# A minibinder against a glycosidase: reading the interface

The starting design is a 63-residue minibinder that rests two helices against a glycosidase.

Target sequence: MIEKFEGNPVIKPTDVKPSLEGYRVEGAFNPGAVAFGDEVLLLLRVAEGCEPKEGYIRTPIYRFKGGRSYPDIMEFKADDPDVLLKDTRGVVYQGQDYLSTMSHIRIARSTDGLNFTVDEKPFIYPVNETEKYGIEDARVTLIDGNYYINYTVISTDSWATALGITKDFRLLTRICGLIVALEVSPFRDREQG

Starting design: FEELIRLILRNLLPFADRFSLDKLMEVARETLREVQEELPEEFGGEKVSREELERIFEEVKRS

The predicted pose of the binder on its target:
Amino acid sequence: MIEKFEGNPVIKPTDVKPSLEGYRVEGAFNPGAVAFGDEVLLLLRVAEGCEPKEGYIRTPIYRFKGGRSYPDIMEFKADDPDVLLKDTRGVVYQGQDYLSTMSHIRIARSTDGLNFTVDEKPFIYPVNETEKYGIEDARVTLIDGNYYINYTVISTDSWATALGITKDFRLLTRICGLIVALEVSPFRDREQG
Amino acid sequence: FEELIRLILRNLLPFADRFSLDKLMEVARETLREVQEELPEEFGGEKVSREELERIFEEVKRS
């Protein structure tokens, strides 16, 4: 469908609660609908940046501590000579890239196919260092009562394919970092949790 | 079971020019094994030969 302008304005960035106070939703993109019971679900790609703060450059990041993954904000003084601007997409600091936006997968739900409520928390988001630059492009395939979700894991200048399984779109069982770790080194067997 | 295999192989297609066939089949087998571990009631007894994986991969390439 090549129509446009308001082709399908079901979900706007303002309809999405930021993952963290201080984040700003920059975009919400709808790849398509999935039927689940009496609901229609959208697996949105939600792109988030940070609310501006005068004198600073702020970037979204995920931190991984104690087996937990959580969003946070990285701040740099705008006049810091060690902070290198890398076009409009972010900065480099001490050899590390920091991107101005980061994406995750968020679910929106509807019982009538017209009015959607967006979940307040991400559904597929970075859970380890391999995934730290974001998650994009989820696709769903139903096979024998299990929903298989293929998604893209973003790294610095590359990407990997990943697979997860859900029965209810609440819990995602991540199948193997094998696909995710293909580029670099063998991924260790999955850690529980 | 064949549907699952096709799904996995289809998602490996973008990597066909970057990795050897052996590597892609290794990844497919390892992915299948992990799915079978998570879903033993659905797929625990299923098996597929390397030859069959390769045949399905060629079918997936043509679609």
């Amino acid at each position: 469908m090549i129509e446009k302008f308001e082709g399908n304005p079901v979900i706007k960035p303002t309809d999405v609660k930021p993952s963290l106070e201080g984040y700003r939703v920059e975009g919400a993109f709808n790849p398509g609908a999935v039927a689940f019971g009496d609901e229609v679900l959208l697996l949105l790609r939600v792109a988030e940046g940070c609310e501006p703060k005068e004198g600073y450059i702020r970037t979204p990041i995920y931190r991984f501590k104690g087996g937990r993954s959580y969003p946070d904000i990285m701040e740099f003084k705008a006049d810091d000579p060690d902070v290198l601007l890398k076009d409009t997409r972010g900065v480099v600091y001490q050899g590390q890239d920091y991107l101005s936006t980061m994406s995750h997968i968020r679910i929106a739900r509807s019982t009538d196919g017209l009015n959607f409520t967006v979940d307040e928390k991400p559904f597929i988001y970075p859970v380890n260092e391999t995934e730290k630059y974001g998650i994009e492009d989820a696709r769903v395939t139903l096979i024998d009562g299990n929903y298989y979700i293929n998604y893209t894991v973003i790294s610095t200048d590359s990407w990997a394919t990943a697979l997860g399984i859900t029965k209810d779109f609440r819990l995602l069982t991540r199948i193997c970092g094998l696909i995710v770790a293909l580029e670099v080194s063998p991924f260790r067997d999955r850690e529980q949790g | 079971f064949e549907e699952l295999i096709r799904l996995i192989l289809r998602n490996l297609l973008p990597f066909a020019d970057r990795f050897s066939l052996d590597k892609l089949m290794e990844v497919a087998r390892e992915t299948l094994r992990e799915v079978q571990e998570e879903l033993p009631e659905e797929f625990g007894g299923e098996k597929v030969s390397r030859e069959e994986l390769e045949r399905i991969f060629e079918e997936v390439k043509r679609s």

Helix 1 lies across the target's strands, from Ile143 and Tyr148 to Trp159 and Thr161. Helix 2 meets the target's Ile165, Ile175 and Leu182, and the loop after it reaches Asn146. Residues numbered above 63 always belong to the target, and all mutations are in the binder.

The structures and effects described here come from computational prediction, not measurement. Each variant is built on and compared with the baseline, the best design so far.

## The helices and their adjoining loops

Q: Leu7 in helix 1 packs against the target's Thr141 and Tyr148, and Glu34 in helix 2 against Ile175. What does Leu7His + Glu34Phe do?

A: It gives a far poorer predicted binder, which the model cannot place reliably. Polar histidine may suit leucine's nonpolar site badly, but either mutation could be responsible.

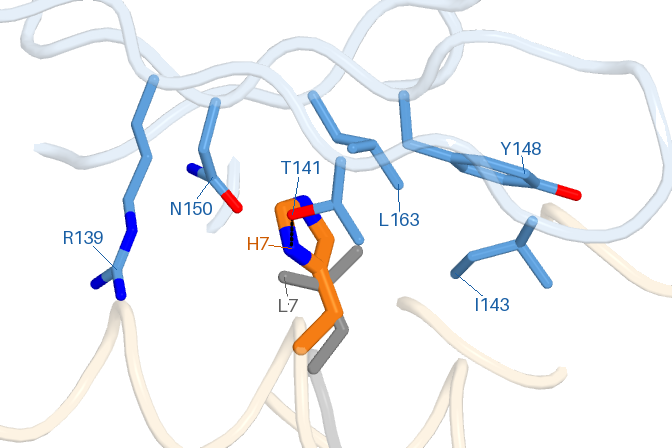
Leu7His near the target's Thr141 and Tyr148, with the old side chain gray, the new one orange and target residues blue. Each close-up shows one of several predicted models, with close polar atoms joined by dashes; some don't hold up in repeat predictions, and the text doesn't count them.

Q: Loop residue Arg18 grazes Trp159, while Val35 in helix 2 sits against Tyr148, Ile165 and Ile175. How does Arg18His + Val35Ile compare?

A: Predicted binding is about the same, and the baseline stays. The pose shifts and His18 has no lasting contact. Ile35 keeps valine's partners, suggesting room for an extra methyl group.

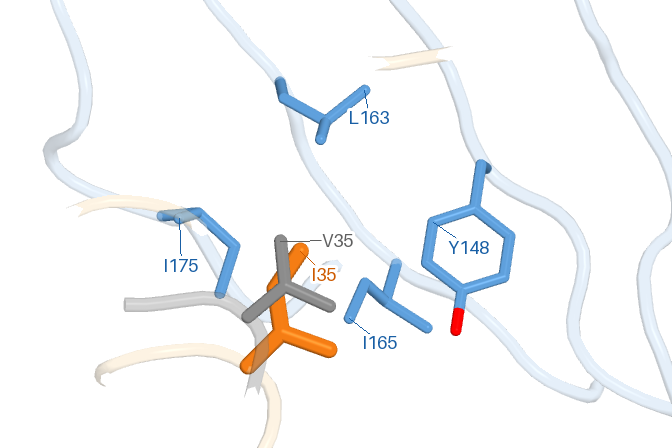
Val35Ile among the target's Tyr148, Ile165 and Ile175.

Q: Along helix 2, Glu34 touches Ile175 and Glu38 touches Thr173. What comes of Glu34Gln + Glu38Ala?

A: The variant is neither a better nor a poorer predicted binder. In a shifted pose, Gln34 hydrogen-bonds to the Cys176 backbone, while Ala38 only skims Thr173 and Ile175. Gains and losses may cancel.

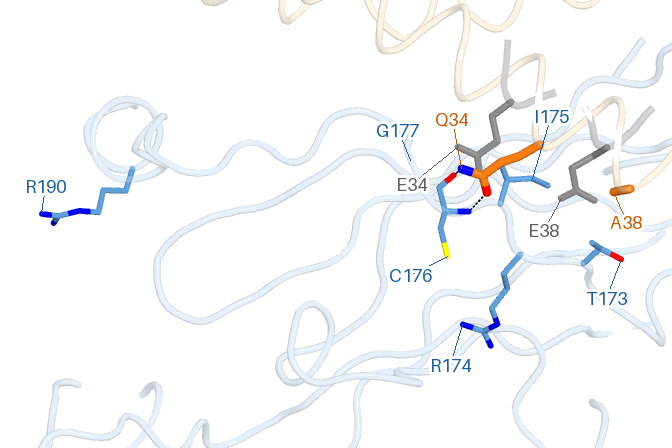
Glu34Gln + Glu38Ala beside the target's Thr173, Ile175 and Cys176.

Q: Phe43, in the loop after helix 2, only brushes Tyr148. What is the effect of Phe43Tyr?

A: This is a better predicted binder and becomes the baseline. The added hydroxyl, which phenylalanine lacks, probably helps by hydrogen-bonding to the target's Asp144. The pose also shifts, bringing Leu7 against Ile143.

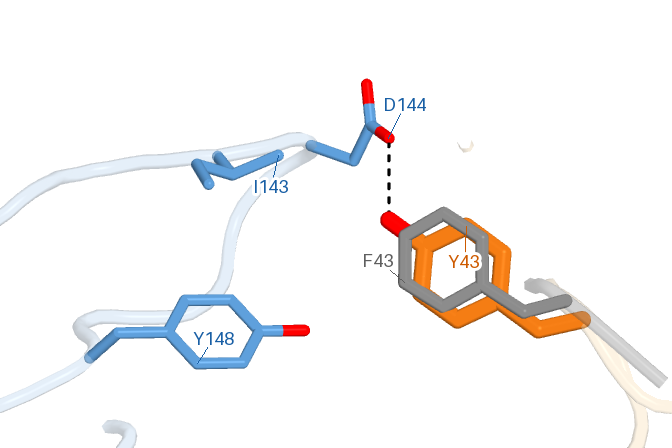
Phe43Tyr with the target's Ile143, Asp144 and Tyr148.

## The central strands and the target's helix

Q: In helix 1, Ile8 has no steady partner on the target, while Asn11 hydrogen-bonds to Arg139 and Asn150. How does Ile8Thr + Asn11Gly fare?

A: A poorer predicted binder results. Thr8 makes no steady contact either, and Gly11 offers only a backbone hydrogen bond to Thr161. Glycine may leave a gap, and both mutations could weaken the helix.

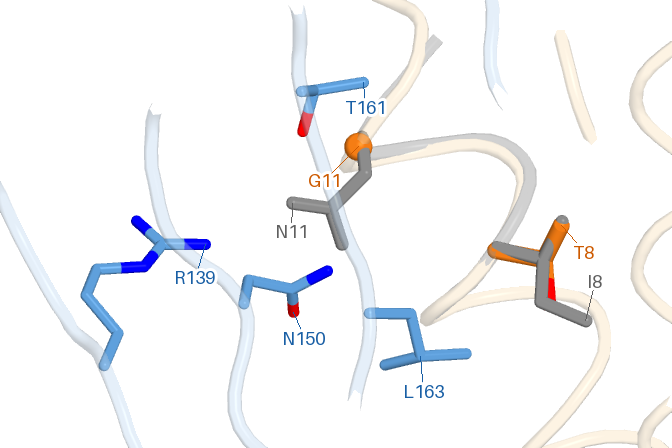
Asn11Gly + Ile8Thr near the target's Arg139, Asn150 and Thr161.

Q: Phe19, in the loop between the helices, rests on Val180, and Glu38 on Thr173. What about Phe19Tyr + Glu38Gln?

A: Predicted binding hardly moves, so neither mutation is kept. Tyr19 only grazes Val180 and Ala181, and Gln38 keeps the Thr173 contact. New helix 2 packing on Leu178 and Tyr148 brings no clear benefit.

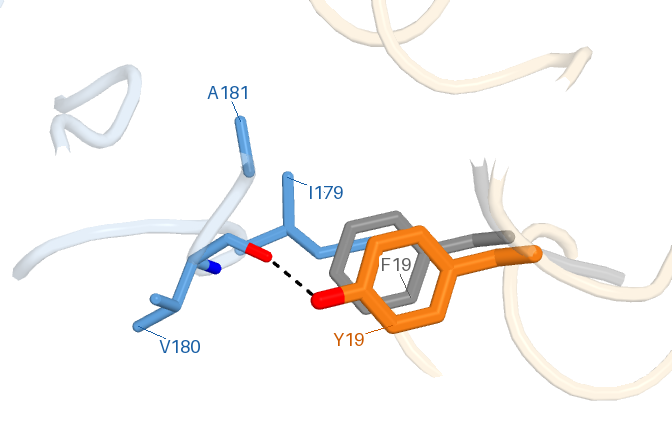
Phe19Tyr beside the target's Val180 and Ala181.

Q: Ile8 lacks a steady target contact, and Phe19 lies on Val180. What follows from Ile8Met + Phe19Leu?

A: The variant is a much poorer predicted binder. Met8 finds no partner, and Leu19 leaves Val180, just reaching Leu182. Losing the broad aromatic ring may matter, though Met8 could also disturb the binder's own packing.

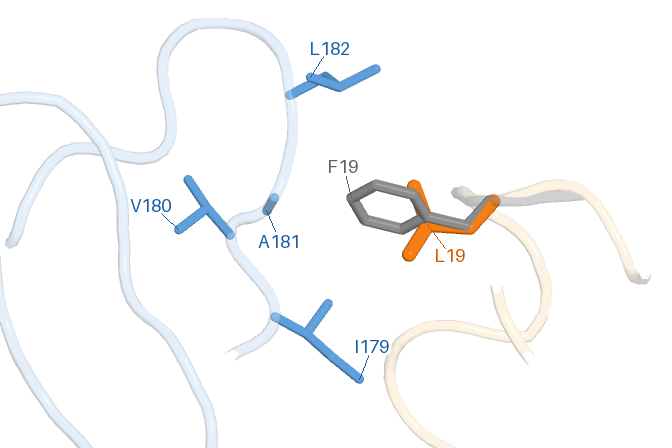
Phe19Leu near the target's Val180 and Leu182.

Q: In this baseline's helix 2, Val27 has no consistent target contact and Glu34 leans on Ile175. How does Val27Met + Glu34Met do?

A: It is a poorer predicted binder. Met27 brushes Leu178 and Ile179, and Met34 packs against Ile175 and Cys176. These added contacts do not explain the decline.

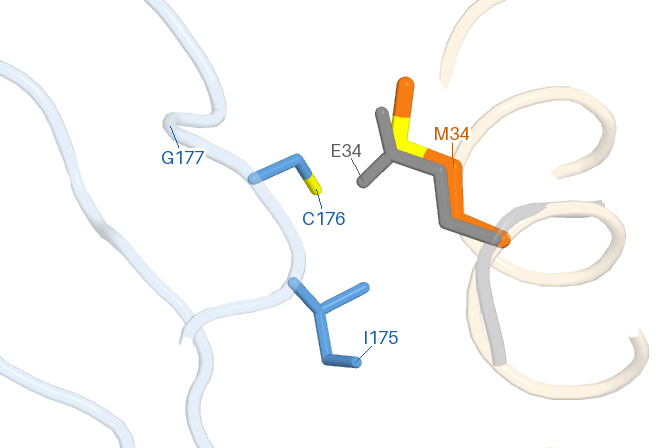
Glu34Met with the target's Ile175, Cys176 and Gly177.

Q: With Phe19 still on Val180 and Glu38 on Thr173, what does Phe19Tyr + Glu38Val give?

A: It gives a better predicted binder, and both mutations enter the baseline. Tyr19 hydrogen-bonds to the Val180 backbone and packs against Val180 and Val184. Val38 rests on Thr173, and Thr31 gains a hydrogen bond to the Gly177 backbone. Tyr19 was neutral alongside Gln38, so valine makes the difference in this pairing, perhaps by seating helix 2 more snugly.

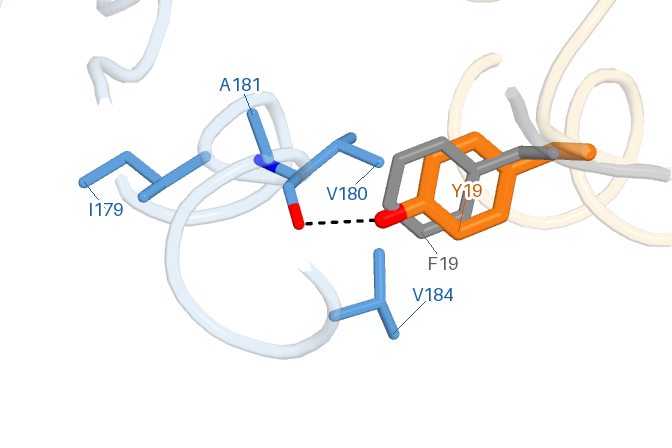
Phe19Tyr with the target's Val180, Ala181 and Val184.

## The polar edge and Tyr148

Q: Glu30 in helix 2 skims Gly177, and loop residue Leu39 packs against Asn146. What happens with Glu30Met + Leu39Arg?

A: This makes a poorer predicted binder. Met30 has no steady contact. Arg39 hydrogen-bonds to Asn146 and touches Ile165, but brings its positive charge near Lys167. Repulsion may outweigh the gains, which include a salt bridge from Arg18 to Glu183.

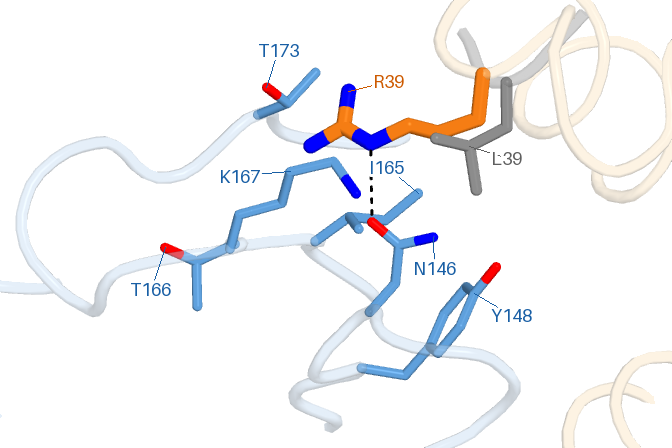
Leu39Arg among the target's Asn146, Ile165 and Lys167.

Q: Leu12 in helix 1 contacts Leu178. Loop residue Glu42 hydrogen-bonds to Asn146 and forms a salt bridge with Lys167. How does Leu12Pro + Glu42His compare?

A: It is a far poorer predicted binder. Pro12 merely grazes Thr161. His42 keeps the Asn146 bond and touches Asp144, but the salt bridge goes, as does Tyr19's packing on Val180. Both a proline-distorted helix and the lost charge pair are plausible causes.

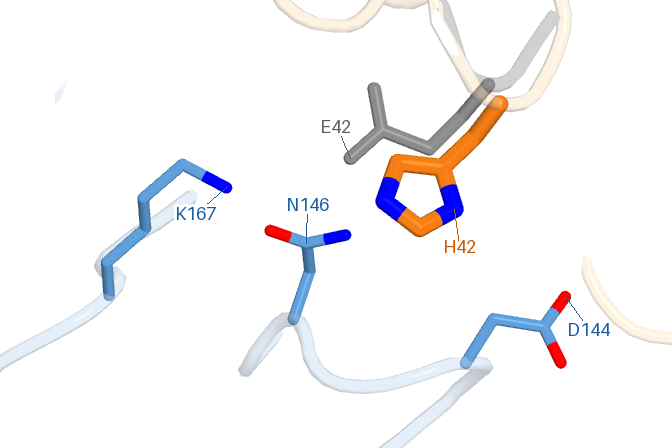
Glu42His with the target's Asp144, Asn146 and Lys167.

Q: Leu4, early in helix 1, lies against Tyr148, and Val38 against Thr173. What does Leu4Tyr + Val38Thr change?

A: The result is a much poorer predicted binder. Tyr4 adds contact with Ile143, but Thr38 leaves Thr173 and only brushes Ile175. The binder also loses its packing on Val180 and its bond to Gly177. The larger ring may displace it, or polar threonine may seat helix 2 badly.

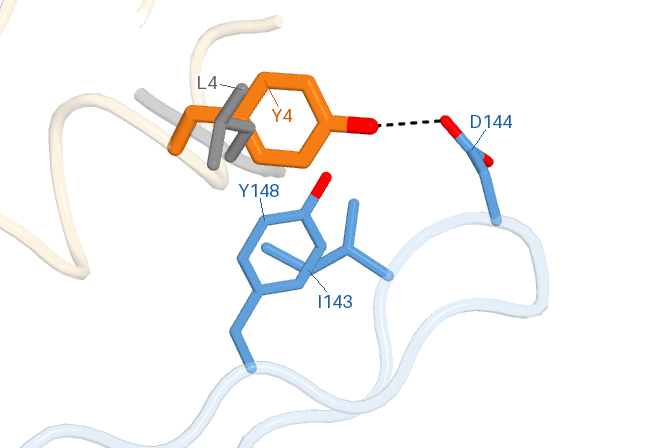
Leu4Tyr near the target's Ile143, Asp144 and Tyr148.

## Around Thr161 and the neighboring surface

Q: In helix 1, Asn11 hydrogen-bonds to Asn150, and Phe15 packs against Trp159, Thr161 and Ala181. What is the outcome of Asn11Leu + Phe15Tyr?

A: The pair yields a better predicted binder and is carried into the baseline. Leu11 packs against Asn150, Thr161 and Leu178. Tyr15 hydrogen-bonds to Thr161's side chain and backbone and touches Leu182. Together they seem to outweigh the lost contacts with Val180 and Gly177, though their shares cannot be separated.

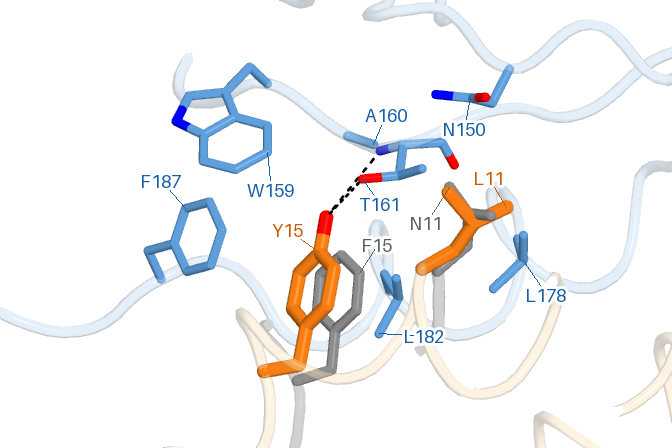
Phe15Tyr + Asn11Leu among the target's Asn150, Thr161, Leu178 and Leu182.

Q: Leu11 now spans Asn150, Thr161 and Leu178. How does Leu11Ile perform?

A: It is about as good a predicted binder, and leucine stays. Ile11 keeps Asn150 and Thr161 but not Leu178, suggesting that nonpolar bulk matters more here than exact shape.

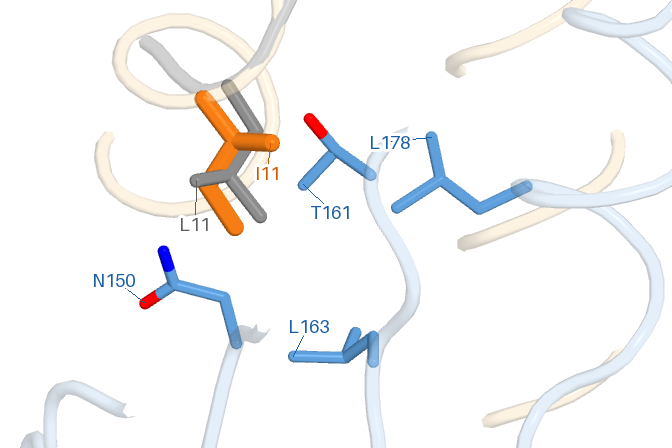
Leu11Ile near the target's Asn150, Thr161 and Leu178.

Q: Leu7 sits on Thr141, Ile143 and Tyr148, and Leu39 on Asn146. What does Leu7Phe + Leu39His produce?

A: It produces a poorer predicted binder. Phe7 additionally reaches Leu163, while His39 hydrogen-bonds to Asn146 and Tyr148 and touches Ile165. The richer contacts leave the result unexplained, although crowding around Tyr148 is possible.

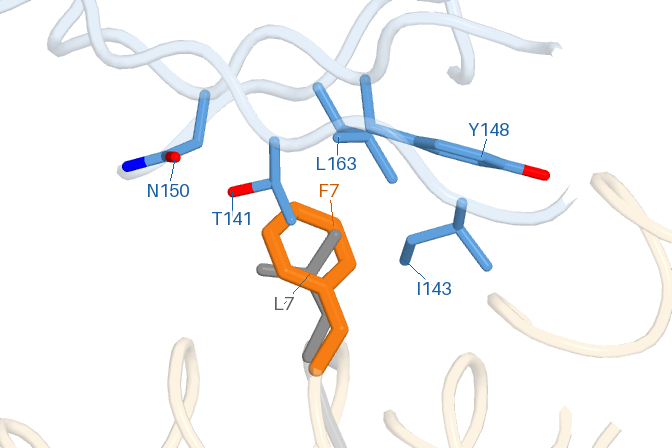
Leu7Phe among the target's Thr141, Ile143, Tyr148 and Leu163.

Q: Loop residue Arg18 now rests on Phe187. What does Arg18Met do?

A: Predicted binding is essentially unchanged, and arginine stays. Met18 touches Val184 instead, and Leu11 loses Leu178. The positive charge appears dispensable.

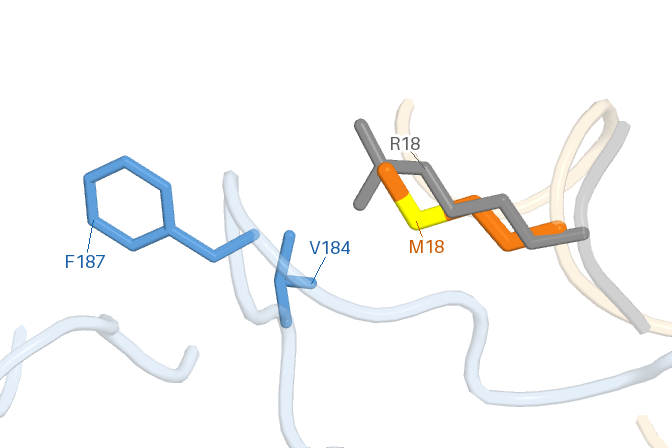
Arg18Met with the target's Val184 and Phe187.

Q: Glu3 in helix 1 touches Ile143 and lies near the like-charged Asp144, while Arg18 contacts Phe187. How does Glu3Arg + Arg18His compare?

A: The variant is a comparable predicted binder and is not adopted. Arg3 keeps Ile143 and hydrogen-bonds to the Leu142 backbone, while His18 has no steady partner. These peripheral positions probably contribute little, unless their effects cancel.

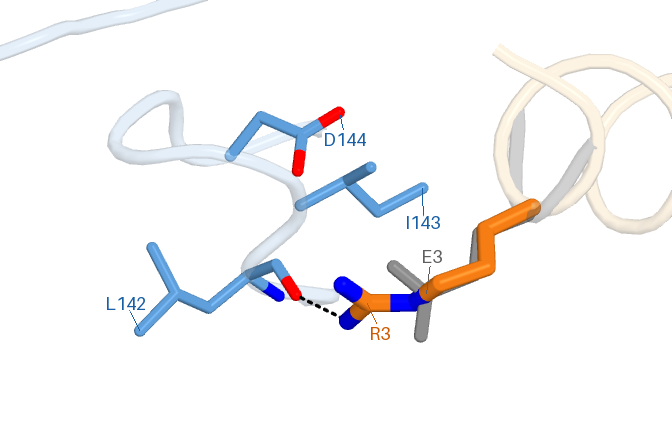
Glu3Arg beside the target's Leu142, Ile143 and Asp144.

Q: In helix 2, Val27 meets Leu178 and Ala181, and Val35 meets Tyr148, Ile165 and Ile175. What comes of Val27Ala + Val35Phe?

A: A far poorer predicted binder emerges. Ala27 touches Leu182 instead, and Phe35 adds Leu163. Tyr43 switches its hydrogen bond from Asp144 to Tyr148, Leu7 loses Ile143, and Leu39 loses Asn146. The ring may be too large for a site that tolerates isoleucine, though alanine's reduced packing could contribute.

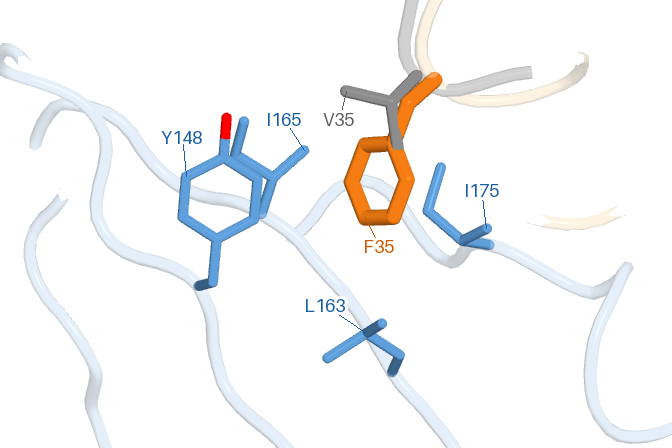
Val35Phe among the target's Tyr148, Leu163, Ile165 and Ile175.

## What the target wants

The best design carries Asn11Leu + Phe15Tyr + Phe19Tyr + Glu38Val + Phe43Tyr. It is a far better predicted binder than the starting design, with a confidently modelled interface.

Final design: FEELIRLILRLLLPYADRYSLDKLMEVARETLREVQEVLPEEYGGEKVSREELERIFEEVKRS

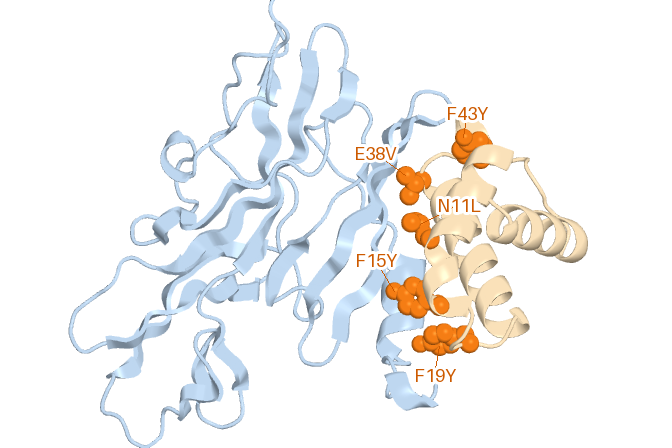
The final complex, with the target pale blue, the binder pale orange and side chains that differ from the start as orange spheres.

The predictions favor medium-sized aliphatic residues through the center. Leu4, Leu7 and Val35 surround the target's Tyr148, and Leu11, Leu12 and Val27 cover its Leu178. Isoleucine is tolerated at binder positions 11 and 35.

Around this core, they favor Tyr43 hydrogen-bonding to Asp144 and Tyr15 to Thr161, along with an aromatic residue at 19 and valine at 38. Glu34 bonds to the target's backbone at Cys176 and Gly177, Leu39 rests on Asn146, and Glu42 pairs with Lys167. Positions 3 and 18 appear permissive.

The cautions are less certain because they come from paired mutations. The predictions disfavor rings at binder positions 4, 7 and 35, glycine or proline within helix 1, large nonpolar residues at 34, and arginine or histidine at 39. Near the target's Lys167, they favor keeping the binder's charge negative.